The target is an O-methyltransferase from the canis group.

Target sequence: MRDKTLNKKSQYIHDLFSITDEDVVATHQLITDDISLMQLSLTEGQILQLLIKMNNIKSIIEIGTFVGSSAMCMVKALPENGHIYTIEKDITNAELAKSNFKKHSLSHKVTVINDTAISALNKLTDLSPFDMVFIDASKAEYCNYLDWAELNIKKNGLIVADNTLLFGNVYSSDNITKKVSKTIIDKMLSFNKRLSDKNKYLTTLLPTEEGMTIALKLF

Starting nanobody sequence: EVQLVESGGGLVQPGGSLRLSCAASGVTSSTYTMGWFRQAPGKGREFVATHTRSESGGRTNYADSVKGRFTISRDNAGNSVYLQMNSLRAEDTAVYYCLFTTPTPDDPWDYLQYWGQGTQVTVSS

All structures and binding outcomes here come from computation, and none has been measured.

## Trial 1: S56M/L99F/Y111N

With S56M/L99F/Y111N, predicted affinity decreases sharply from that of the starting design, the first parent. In the parent, CDR2 Ser56 hydrogen-bonds to the backbone of target Asp34. In CDR3, Leu99 rests on target Ile91 and Thr92, while Tyr111 lies against target Asp90 and hydrogen-bonds to Asn93. The variant cannot be placed reliably, and no single swap can be blamed.

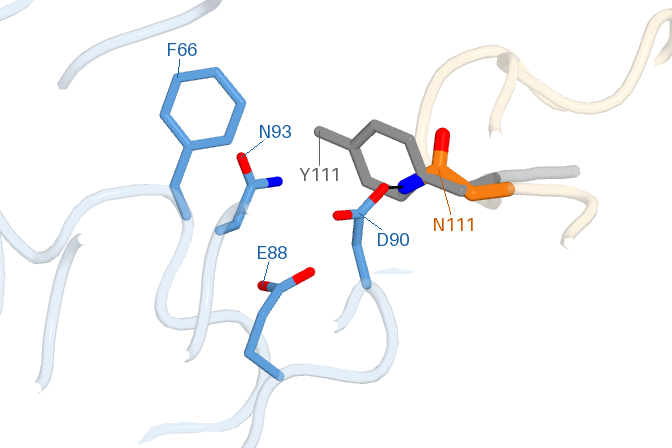
Y111N beside target Phe66, Glu88, Asp90 and Asn93, with the old side chain gray, the new one orange and target residues blue. These views use one predicted model apiece and draw its polar contacts as dashes; the text follows the consensus of the predictions, so the two can differ.

## Trial 2: T31Y/S54A/D107S

The modelled interaction gets weaker with T31Y/S54A/D107S. The parent's Thr31, in CDR1, touches target Ile35, and its Ser54, in CDR2, hydrogen-bonds to target Asp33. Its Asp107, in CDR3, hydrogen-bonds to target Ser138 and the Lys139 backbone. Lost polar contacts may explain the drop, but the variant's position is uncertain and the three effects cannot be separated.

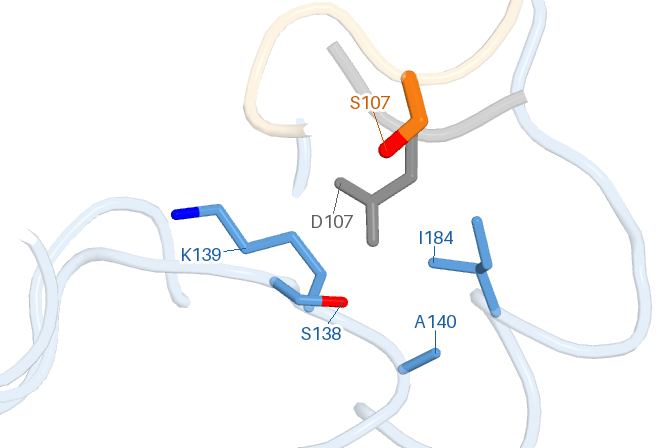
D107S with target Ser138, Lys139, Ala140 and Ile184.

## Trial 3: S54E

S54E alone decreases predicted affinity. It replaces the binder's small hydroxyl next to target Asp33 with a longer, negatively charged side chain. Repulsion from target Asp33 and Asp34 is a reasonable inference, though no dependable structure of the variant confirms it.

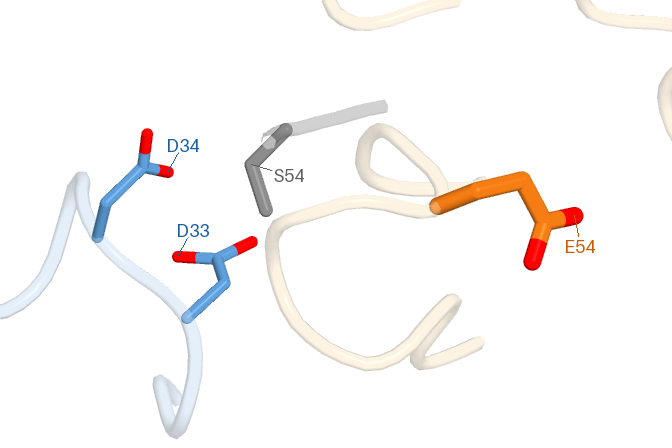
S54E laid onto the parent's pose, near target Asp33 and Asp34.

## Trial 4: D107F

D107F makes the modelled interaction weaker. A phenyl ring cannot accept the hydrogen bonds that binder Asp107 receives from the target loop at Ser138 and Lys139. Where the ring would settle is unclear, but its hydrophobic bulk apparently does not make up for them.

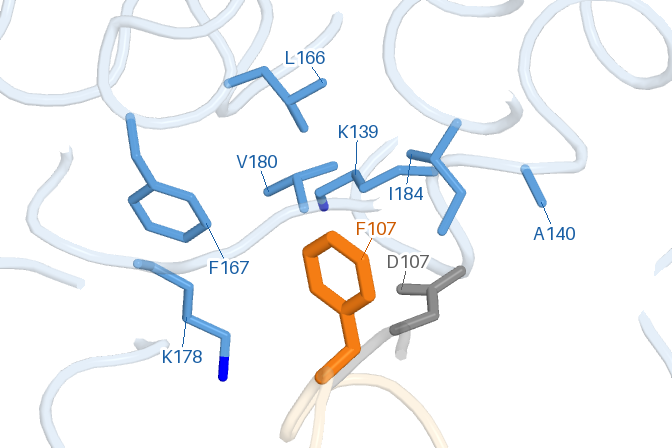
D107F among target Lys139, Leu166, Phe167 and Ile184.

## Trial 5: D107A

Predicted affinity decreases greatly with D107A. Alanine removes the binder's carboxylate without adding bulk, so crowding is an unlikely cause. No trustworthy complex emerges, but this result and the phenylalanine one suggest that aspartate's hydrogen bonds to the target loop are an important anchor.

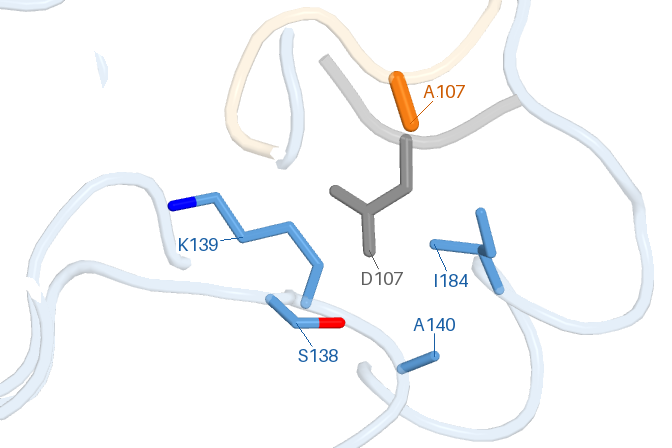
D107A with target Ser138, Lys139, Ala140 and Ile184.

## Trial 6: S56F

S56F leaves predicted affinity about the same. The binder trades its hydrogen bond to the target Asp34 backbone for a ring nestled among target Ile31, Ile35, Phe66, Val67 and Asn93. Elsewhere, binder Asp64 gains a salt bridge to target Lys102, and binder Arg59 leaves target Ile31. The gains and losses may cancel, and the swap is not kept.

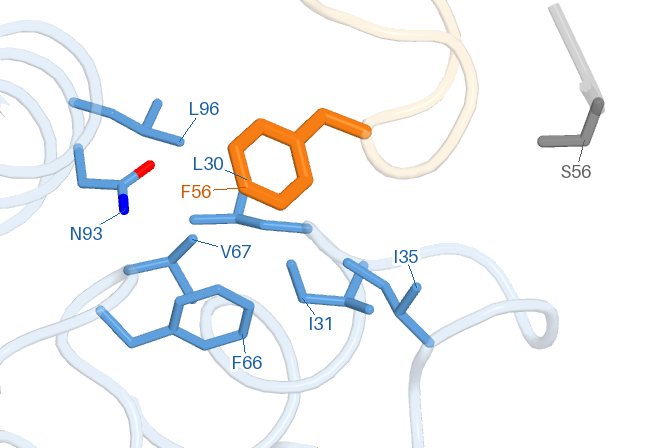
S56F, with the old binder laid onto the new pose, near target Ile31, Ile35, Phe66, Val67 and Asn93.

## Trial 7: T31I/S54K/Y111E

Under T31I/S54K/Y111E, the modelled interaction gets much weaker. The swaps alter the binder residues facing target Ile35, Asp33 and Asp90, respectively. Lysine might complement Asp33, whereas glutamate removes an aromatic ring and would bring negative charge close to Asp90. That makes Y111E a plausible culprit, but it is not isolated and the new contacts are unknown.

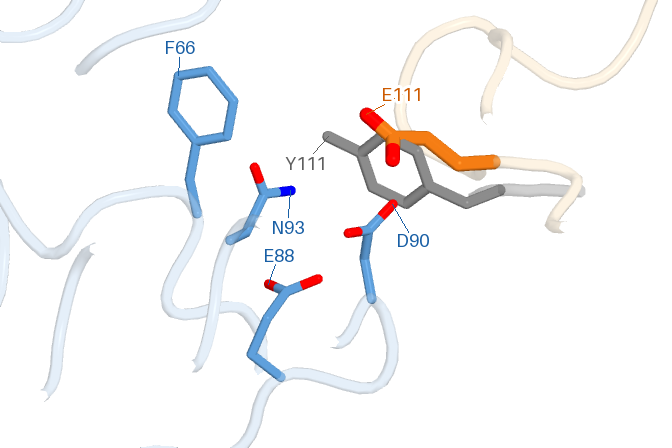
Y111E with target Phe66, Glu88, Asp90 and Asn93.

## Trial 8: Q113Y

Q113Y brings a large decrease in predicted affinity. The parent's Gln113, late in CDR3, hydrogen-bonds to the backbone of target Ile91. A bulky, rigid tyrosine probably cannot reproduce the geometry of that flexible amide, although the variant's placement is too uncertain to tell.

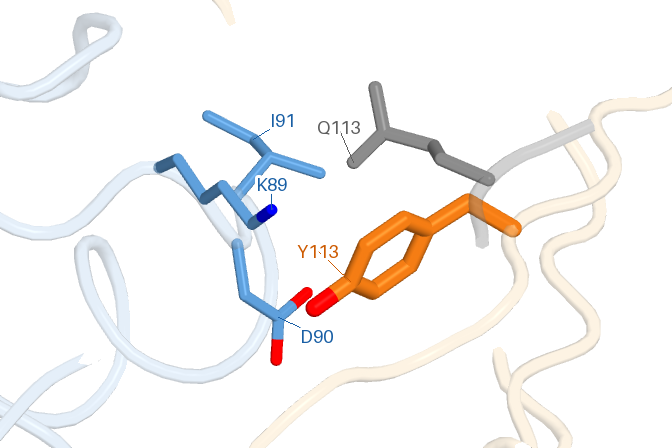
Q113Y beside target Lys89, Asp90 and Ile91.

## Trial 9: S54G

Predicted affinity holds roughly steady with S54G. The binder loses serine's hydrogen bond to target Asp33, and glycine makes no lasting contact in its place. That bond therefore looks dispensable, which suggests that S54E suffers from what glutamate adds. The starting design remains the parent.

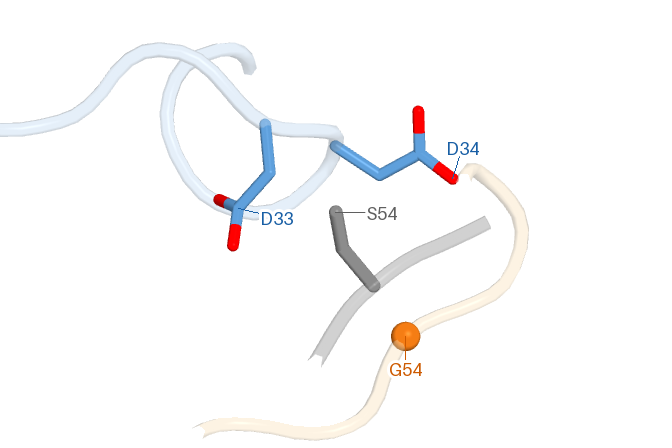
S54G near target Asp33 and Asp34.

## Trial 10: S56A/R59Q/L99S

S56A/R59Q/L99S weakens the modelled interaction. In the parent, CDR2 Arg59 lies along target Leu30 and Ile31 and forms a salt bridge with Asp33. The swaps remove that positive charge, the hydroxyl bonded to target Asp34, and the leucine covering target Ile91 and Thr92. Any of these could matter, and there is no reliable bound structure to consult.

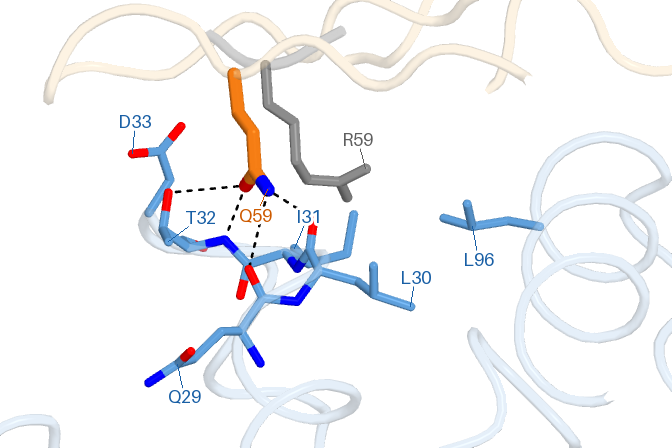
R59Q with target Leu30, Ile31, Asp33 and Leu96.

## Trial 11: Y111W

With Y111W, predicted affinity increases. Tryptophan gives up tyrosine's hydrogen bond to target Asn93 but spreads across Phe66, Asp90 and Asn93, so the larger ring probably fills this partly hydrophobic site better.

Other contacts shift too. Binder Asn61 gains a hydrogen bond to target Ser99, binder Asp64 pairs with target Lys102, and binder Pro103 meets target Ile35. Binder Arg59 loses both its contact with target Ile31 and its salt bridge to Asp33. This variant becomes the parent.

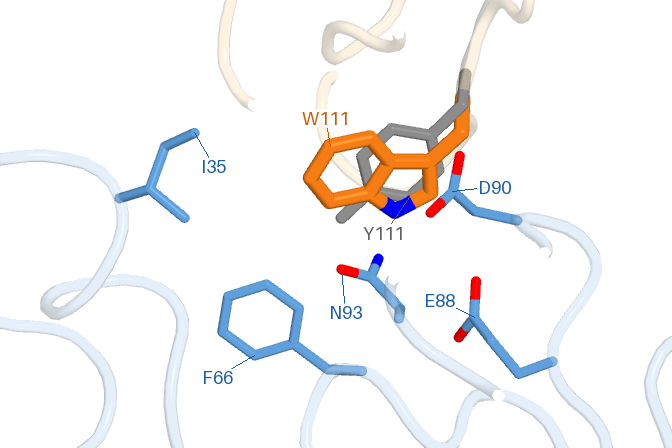
Y111W among target Ile35, Phe66, Asp90 and Asn93.

## Trial 12: R59V

The modelled interaction gets much stronger with R59V. In this parent, binder Arg59 only leans on target Leu30, with no salt bridge to the target. Valine just grazes target Leu30, Ile31 and Leu96, so new contacts do not explain the size of the gain. The benefit may come from removing a long, charged side chain from a hydrophobic patch. R59V is carried forward alongside Y111W.

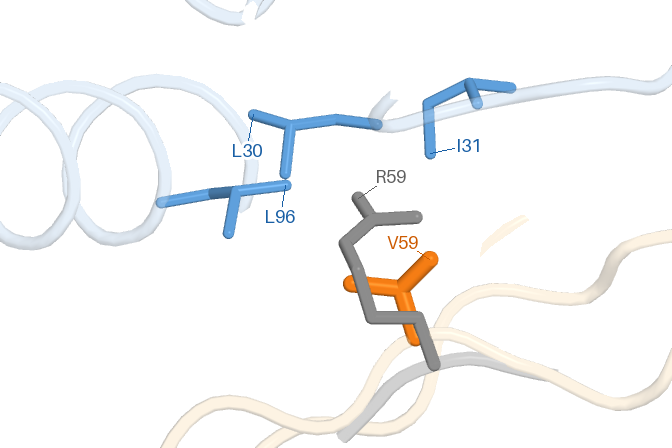
R59V near target Leu30, Ile31 and Leu96.

## Trial 13: T104A

T104A makes no appreciable difference to predicted affinity. Neither threonine nor alanine at this CDR3 position keeps in contact with the target, which fits the neutral result. The parent retains Thr104.

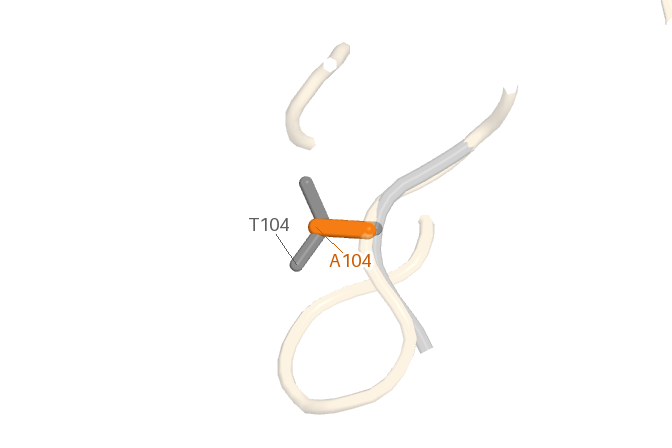
T104A, with no target residue close enough to be drawn.

## Trial 14: W111Y

The reversal W111Y decreases predicted affinity. Tyrosine recovers the hydrogen bond to target Asn93 but lacks tryptophan's reach to Ile35 and Phe66. Binder Tyr32 also loses those two target residues, and binder Ser54 loses a hydrogen bond to target Thr32. Binder Thr31 and Ser54 return to target Ile35 and Asp33, respectively. Broad aromatic coverage seems worth more here than the hydroxyl's bond, and Trp111 stays.

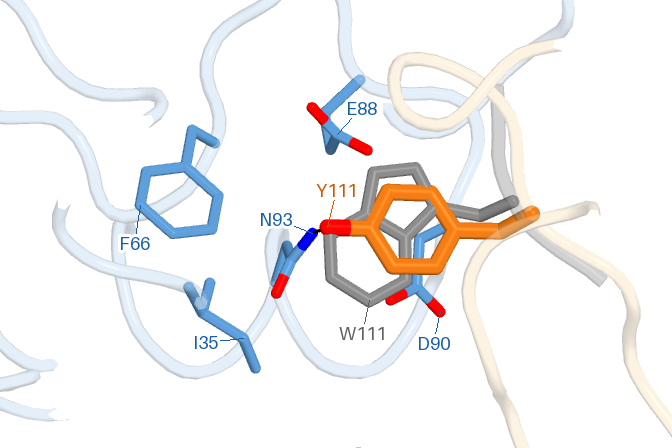
W111Y among target Ile35, Phe66, Asp90 and Asn93.

## Trial 15: Y32N

Y32N gives a weaker modelled interaction. The parent's Tyr32, in CDR1, sits against target Ile35 and Phe66, whereas the smaller, polar asparagine finds no stable partner. Binder Thr31 picks up target Ile35, apparently without compensating. This again points to the value of covering that hydrophobic patch, and Tyr32 is retained.

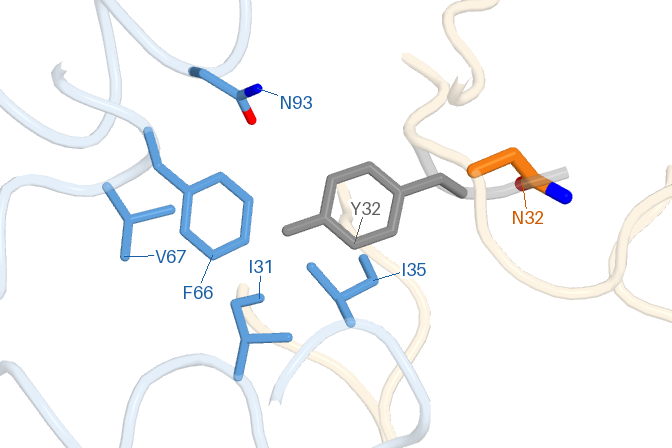
Y32N with target Ile31, Ile35, Phe66 and Val67.

## Trial 16: T50Q/L99I/P108I

Predicted affinity increases with T50Q/L99I/P108I. In CDR2, Gln50 keeps threonine's contact with target Thr92 and adds a hydrogen bond to its backbone. In CDR3, Ile99 rests on Thr92 as leucine does in the parent, and Thr101 newly presses against it. Binder Pro108 lies against target Met38, while its replacement only brushes Met38 and Lys178. A closer fit around target Thr92 is a plausible cause, but no swap is tested alone. All three are kept.

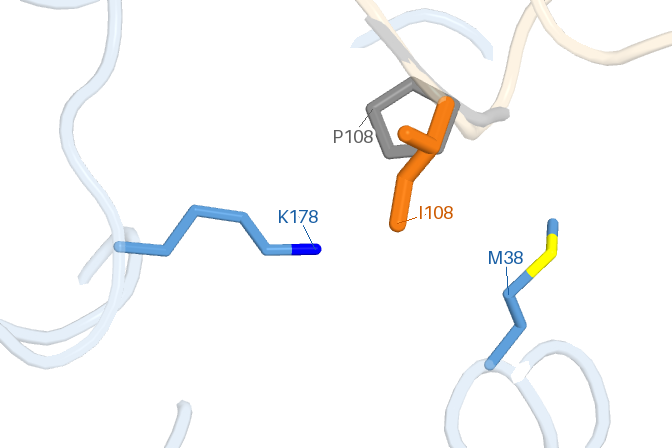
P108I near target Met38 and Lys178.

## The final design and what the target favors

The best design carries T50Q/R59V/L99I/P108I/Y111W. Its predicted affinity is far higher than that of the start, and its interface is modelled with confidence.

Final sequence: EVQLVESGGGLVQPGGSLRLSCAASGVTSSTYTMGWFRQAPGKGREFVAQHTRSESGGVTNYADSVKGRFTISRDNAGNSVYLQMNSLRAEDTAVYYCIFTTPTPDDIWDWLQYWGQGTQVTVSS

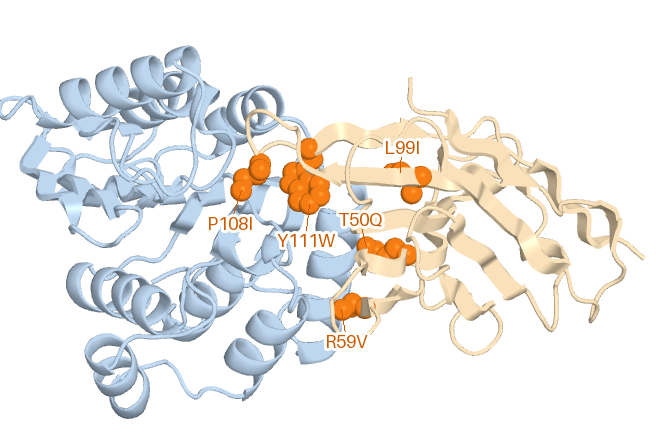
The whole final complex, with the target pale blue, the binder pale orange and side chains that differ from the start as orange spheres.

The predictions favor aromatic cover over target Ile35 and Phe66, supplied by binder Trp111 and Tyr32. They also favor aspartate at binder position 107, bonded to target Ser138 and Lys139, and glutamine over tyrosine at 113, beside target Asp90 and Ile91. With Trp111 present, compact, hydrophobic valine suits position 59 much better than arginine. Binder Gln50 and Ile99, both on target Thr92, are supported only as a set with Ile108.

Binder Trp109 contacts target Met38, Ala137, Lys139, Asn163 and Phe167, and binder Asp110 forms a salt bridge with target Lys89. Both look worth preserving, though neither is tested. Binder positions 54, 56 and 104 tolerate glycine, phenylalanine and alanine, respectively, without predicted gain.

The predictions argue against placing glutamate at binder position 54 near the target's acidic Asp33 and Asp34, replacing binder Asp107 with a nonpolar residue, putting a bulky ring at 113, or shrinking the aromatic side chains at 32 and 111.